Interviewer: The target is a Streptomyces F420-dependent PPOX class oxidoreductase of the TIGR03618 family: MSRRATPGLSAVARSFLTGPRTATLATLRPDDTPHVTPVRFAFDAATGLVRVTTQAGARKARNVAAGGPAARIALCQADGIRWVTLEGRATVTHDPAHLAEAVRRYTERYRTPPHDPPDLVVIEIAVDRALSLNL

The starting design is a 94-residue minibinder: GDARRLLDLLGSLPTDRASRSLREKVESIVASAKRLAGFDPDAMLVELAELVEMIDDDPRLSDEAKARLRGAAYGMAAAFAADPERRREFLRSV

Where do they meet?

Designer: The target offers strands carrying His35, Thr37, Pro38, Val39, Thr54 and Gln55, a positively charged helical patch of Arg59, Lys60 and Arg62, and loops that include Arg40 and His115. The binder faces them with its second and third helices and the loop between. All structures and binding effects here are computed estimates, untested by experiment.

Interviewer: Is predicted binding gained or reduced with Gly38Asp+Asp40Ser in the binder?

Designer: Neither; it's about the same. Gly38 grazes target Thr112, while Asp38 finds no steady partner. Ser40 gives up Asp40's salt bridge to target Arg40 and only brushes it. Binder Met54 gains packing on target Gln55, which may compensate. The starting design remains the running best.

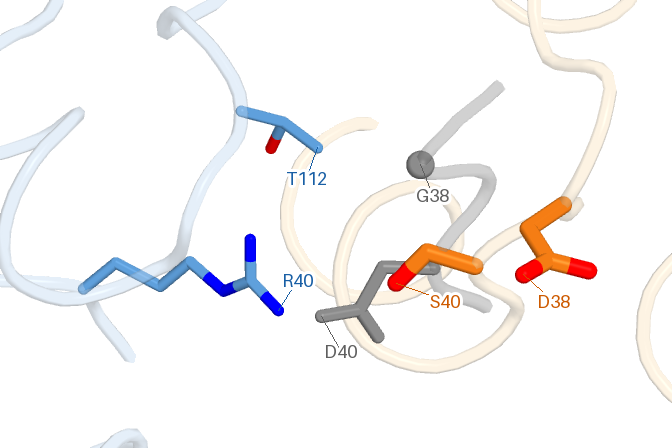
Gly38Asp+Asp40Ser near target Arg40 and Thr112, with old side chains gray, new ones orange and target residues blue. Only one of the repeated predictions is pictured each time, with dashes for its possible hydrogen bonds; the discussion ignores those that don't recur across predictions.

Interviewer: Characterise the effect of Ser28His on binding.

Designer: Favourable: predicted binding improves. Ser28, on the second helix, hardly reaches target His115, whereas histidine packs against it. The larger ring probably fills space that serine leaves empty. This variant becomes the running best.

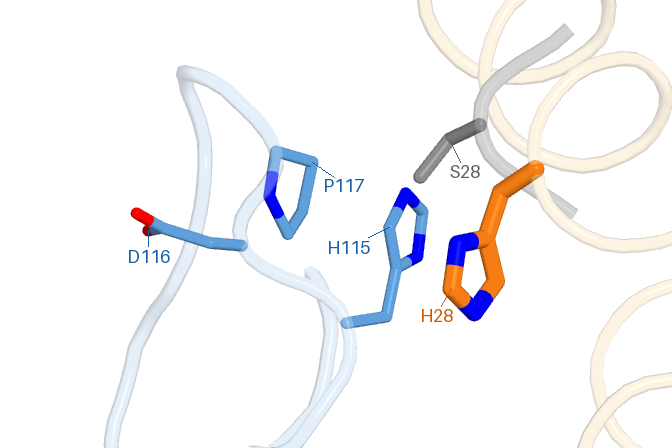
Ser28His beside target His115, Asp116 and Pro117.

Interviewer: Following Arg17Tyr+Val46Ile, how does the binder compare with the running best?

Designer: It's predicted to bind comparably. Arg17 has no steady contact, and Tyr17 just skims target Asp119. Val46 packs on target Thr22, Pro38 and Val39, but the larger isoleucine keeps only Val39. Other contacts reshuffle: binder Glu53, for instance, trades its bonds to target Arg59 and Lys60 for a hydrogen bond to His35. Gains and losses seem to cancel, and neither change is kept.

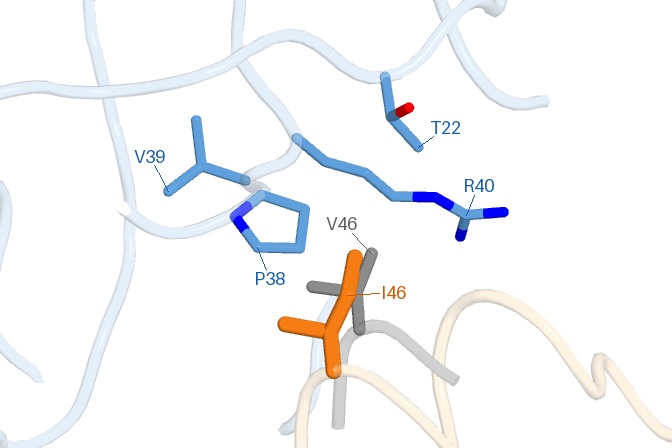
Val46Ile among target Thr22, Pro38, Val39 and Arg40.

Interviewer: Is binding gained or reduced with Asp57Tyr?

Designer: Greatly reduced, in the prediction. Asp57, on the third helix, forms salt bridges with target Arg59 and Arg62. With tyrosine, the binder has no reliable placement at all. A bulky neutral ring presumably cannot replace a compact negative charge between two arginines, so Asp57 stays.

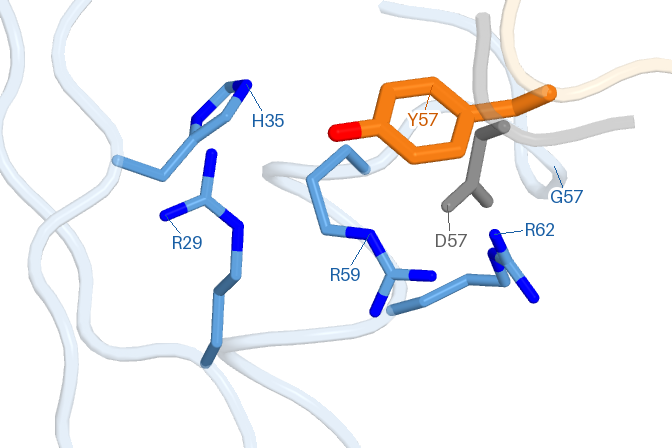
Asp57Tyr with target Arg29, His35, Gly57, Arg59 and Arg62.

Interviewer: What is the effect of His28Arg?

Designer: Strongly unfavourable: predicted binding suffers badly. His28 rests against target His115, and with arginine the docking becomes uncertain. Since the small serine is tolerated here, lost packing alone seems insufficient to explain it; arginine's length or positive charge may be the trouble. His28 stays.

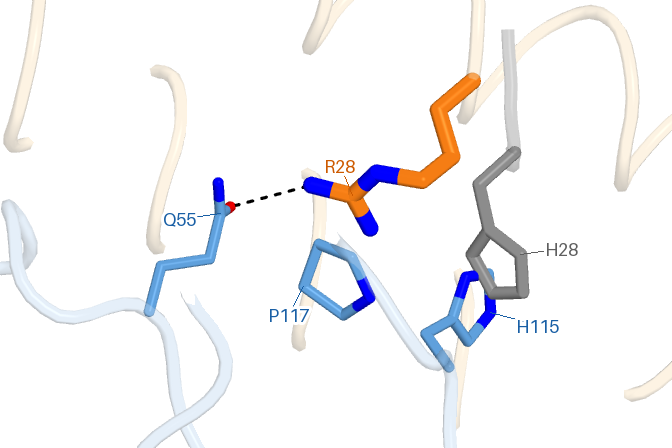
His28Arg near target Gln55, His115 and Pro117.

Interviewer: After Leu45Gln, how does the binder compare with the running best?

Designer: It's expected to bind better. Neither leucine nor glutamine at this third-helix position touches the target steadily, so the contacts don't explain the gain. A polar side chain might suit the binder's own surface there, but that is conjecture. Gln45 joins His28 in the running best.

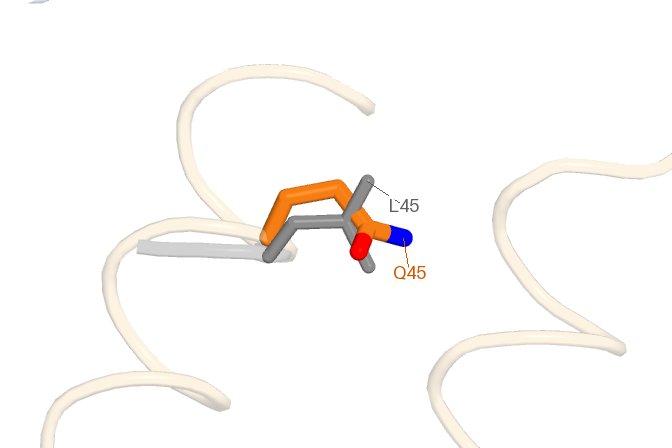
Leu45Gln, with no target residue close enough to draw.

Interviewer: Is predicted binding gained or reduced with Arg92Glu?

Designer: Neither; it's essentially unchanged. This position is on the fifth helix, and neither side chain engages the target, which probably explains why reversing the charge matters so little. The change isn't carried forward.

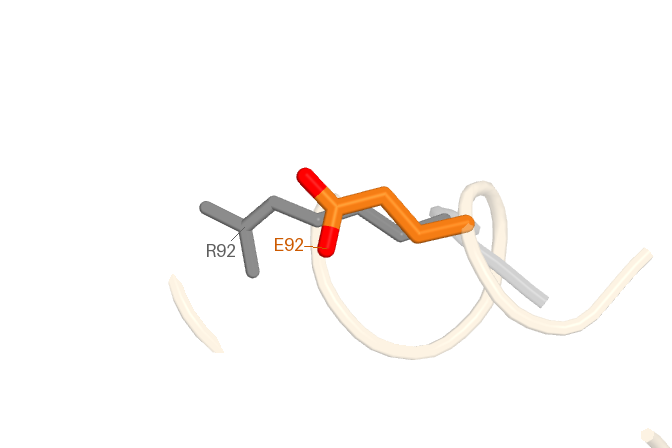
Arg92Glu, with no target residue within drawing range.

Interviewer: Characterise the effect of Arg60Gly in the binder.

Designer: Neutral: modelled binding is much the same. This loop position has no lasting target contact before or after. Binder Lys25 picks up a hydrogen bond to target His115, without evident benefit. The running best stands.

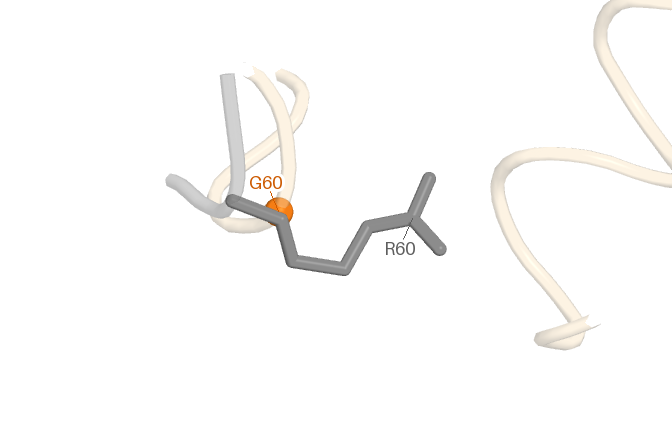
Binder Arg60Gly, with no target residue near enough to show.

Interviewer: Following Glu50Asn+Glu53Arg, how does the binder compare?

Designer: It's predicted to bind far worse. Glu50 hydrogen-bonds to target Thr54, and both glutamates form salt bridges with Lys60. Glu53 also packs on target His35 and Arg59 and bonds to the backbone of Arg59 and Lys60. The variant has no dependable docked position. Removing two negative charges and adding a positive one beside a basic patch is a likely cause, though the changes can't be judged separately. Both glutamates stay.

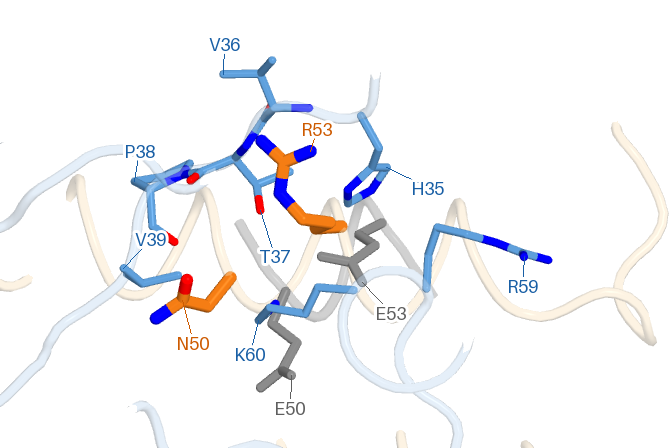
Glu50Asn+Glu53Arg, laid onto the earlier design's pose, near target His35, Thr37, Pro38, Arg59 and Lys60.

Interviewer: Is binding gained or reduced with Asp40Asn?

Designer: Reduced, by the model's estimate. Asparagine has aspartate's shape without its charge, and the salt bridge to target Arg40 fades to a glancing contact. Binder Val46 gains packing on target Pro38, while Asp57 loses packing on Arg59. The bridge seems useful, so Asp40 stays, but it may not be essential: Ser40 does no evident harm when paired with Asp38 in the starting design.

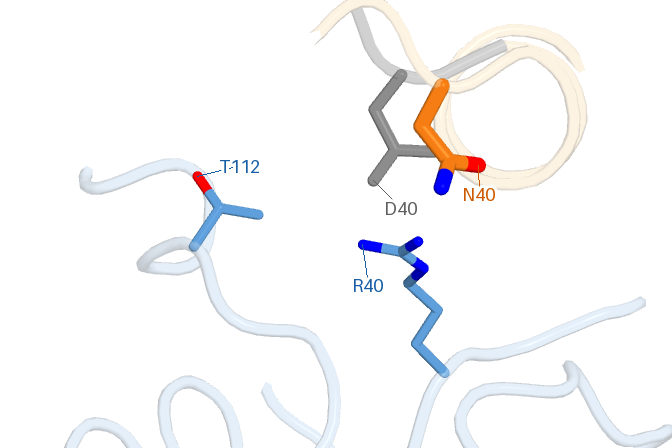
Asp40Asn beside target Arg40 and Thr112.

Interviewer: How would you characterise Glu47Leu?

Designer: Unfavourable: computed binding suffers. In the running best, Glu47 on the third helix only grazes target His115. Leucine packs against it, but binder Glu24 loses its packing on target Pro118. The new contact may come at the expense of the fit along that target loop. Glu47 is retained.

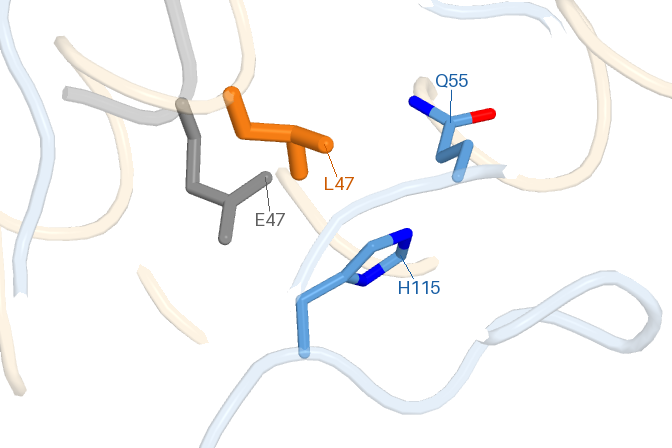
Glu47Leu near target Gln55 and His115.

Interviewer: With Asp42Leu+Glu47Asp, how does the binder compare with the running best?

Designer: It's expected to bind far worse. Asp42, early in the third helix, lightly touches target Arg40; leucine brushes Thr22 instead. The shorter Asp47 falls away from target His115. Binder Ala43 and Val46 gain packing on target Arg40 and Pro38, but Glu24 loses Pro118 and Lys25 loses its hydrogen bond to Gln55. The second helix's hold apparently loosens, through either change or both. Neither is kept.

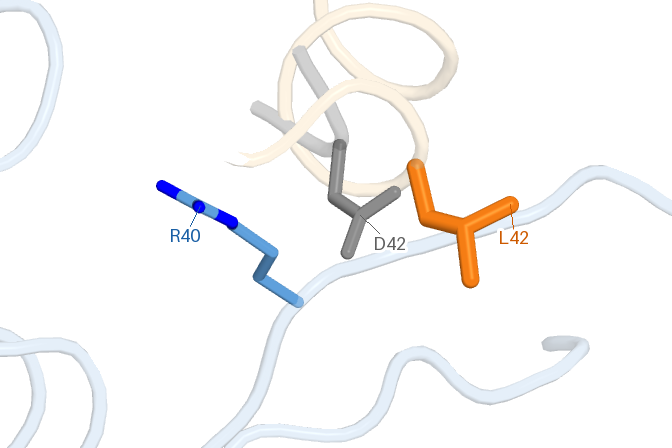
Asp42Leu beside target Arg40.

Interviewer: Is predicted binding gained or reduced with Ala49Thr+Glu53Trp?

Designer: Reduced. Threonine packs on target Pro38 just as alanine does. Tryptophan keeps the packing on target His35 and adds a hydrogen bond to Thr37, but gives up Glu53's contacts with Arg59 and Lys60. Bulk and lost charge at 53 are plausible causes, although Thr49 could contribute. The running best is unchanged.

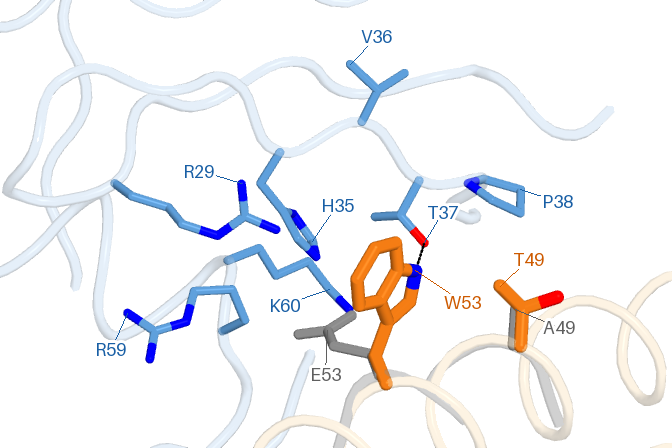
Ala49Thr+Glu53Trp near target His35, Thr37, Pro38, Arg59 and Lys60.

Interviewer: Characterise the effect of Asp42Trp.

Designer: Very unfavourable: predicted binding falls sharply. Like leucine, tryptophan exchanges a light touch on target Arg40 for one on Thr22. Binder Ala43 and Val46 again gain packing, while Asp57 loses its packing on target Arg59. These modest shifts hardly explain so large a drop. Aspartate may offer longer-range attraction to Arg40 or stabilise the start of its helix, and neither hydrophobic replacement would do that. Asp42 stays.

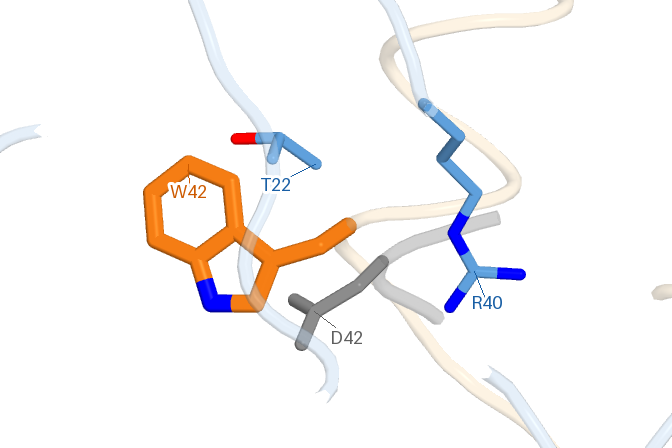
Asp42Trp with target Thr22 and Arg40.

Interviewer: Following Thr15Ser+Glu53Asp, how does the binder compare?

Designer: It's predicted to bind better than the running best. Loop position 15 makes no steady contact either way. Asp53 gives up glutamate's contacts with target Arg59 and Lys60, but hydrogen-bonds to His35 and packs on His35 and Thr37. Binder Lys25 also gains a hydrogen bond to target His115. The shorter acid may fit the strand better while keeping negative charge near the basic patch, though its effect isn't isolated from Ser15's. Both changes are carried forward.

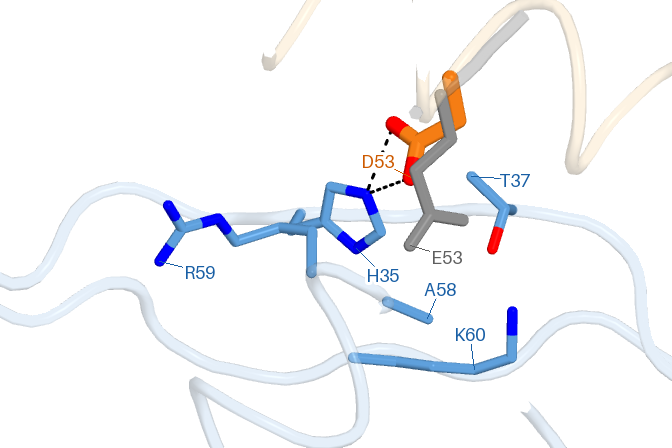
Glu53Asp among target His35, Thr37, Ala58, Arg59 and Lys60.

Interviewer: Is binding gained or reduced with Arg17Pro+Asp58Glu?

Designer: Gained, in the prediction. Unlike arginine, Pro17 lightly touches target Gly57 and Asp119, while loop position 58 stays out of steady contact. The clearer difference is binder Ser21, which now packs on target Gln55 and Gly57 and hydrogen-bonds to Gly57's backbone, as Lys25 lets go of His115. Proline may reposition the start of the second helix, but credit belongs to the pair. Both enter the running best.

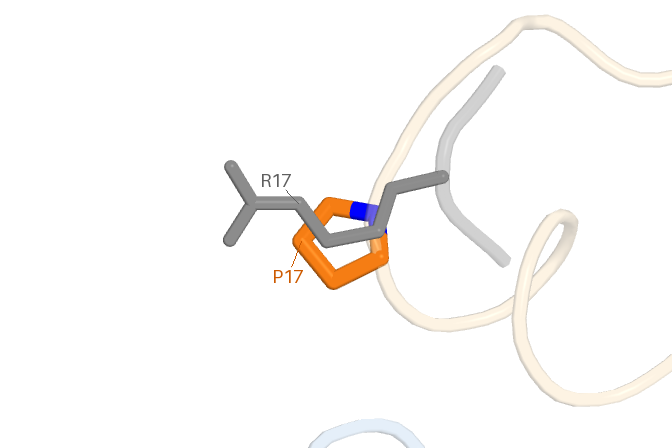
Arg17Pro, with the old binder laid onto the new pose and no target residue close enough to draw.

Interviewer: What is the effect of Glu50Phe?

Designer: Strongly unfavourable: modelled binding is much weaker. Phenylalanine packs on target Gln55 and Ala58 but cannot supply Glu50's hydrogen bond to Thr54 or salt bridge to Lys60. The binder shifts, and its Ser21 loses its bonds to target Gln55 and Gly57. This spot seems to need a charged, hydrogen-bonding group more than extra hydrophobic contact. Glu50 stays.

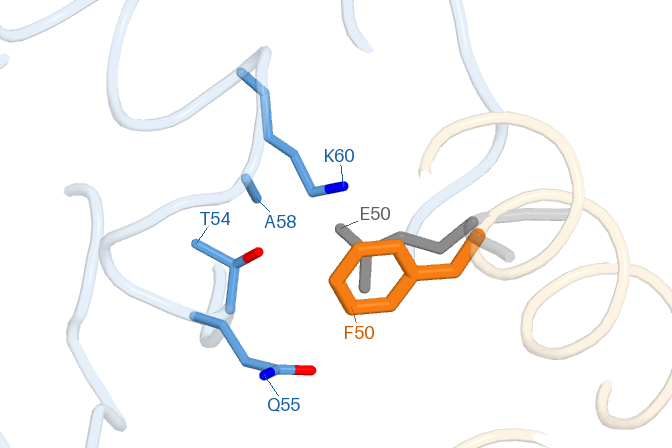
Glu50Phe with target Thr54, Gln55, Ala58 and Lys60.

Interviewer: Which design is best overall?

Designer: The one carrying Thr15Ser+Arg17Pro+Ser28His+Leu45Gln+Glu53Asp+Asp58Glu. It's predicted to bind far better than the start, with a confidently modelled interface. Its sequence is: GDARRLLDLLGSLPSDPASRSLREKVEHIVASAKRLAGFDPDAMQVELAELVDMIDDEPRLSDEAKARLRGAAYGMAAAFAADPERRREFLRSV

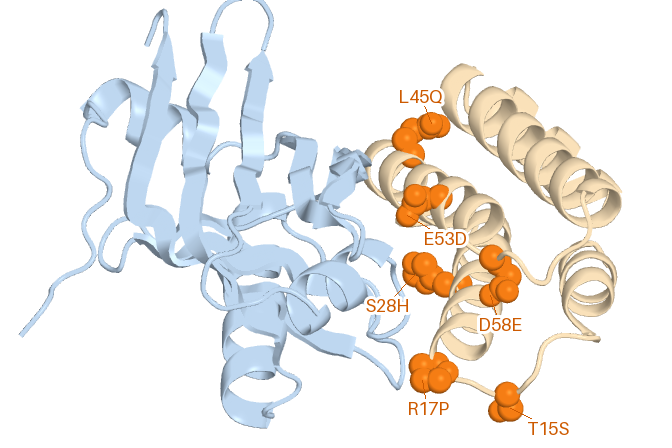
The final complex, with the target pale blue, the binder pale orange and side chains that differ from the start as orange spheres.

Interviewer: What does this target want from a binder?

Designer: The predictions favour a row of acids on the third helix: Glu50 for target Thr54 and Lys60, Asp53 for His35 and Thr37, and Asp57 for Arg59 and Arg62. Hydrophobic side chains pack around them, with Val46 on target Val39, Ala49 on Pro38, and Met54 on Gln55 and Ala58. In the preceding loop, Asp40 pairs with target Arg40.

On the second helix, they favour the compact ring of His28 against target His115. The small, polar Ser21 bonds to target Gln55, Gly57 and Asp119, while Glu24 packs on Pro118 and Lys25 hydrogen-bonds to Gln55. Binder Asp42, Gln45 and Glu47 are also worth keeping, despite little direct contact.

The predictions argue against arginine at binder position 28, asparagine at 40, and large hydrophobic residues in place of the acids at 42, 47, 50 and 57. At 53, variants with tryptophan or arginine also fare worse, each alongside another change. Above all, they favour preserving the negative charges that face this target's arginines and lysine, even where a larger side chain offers new packing.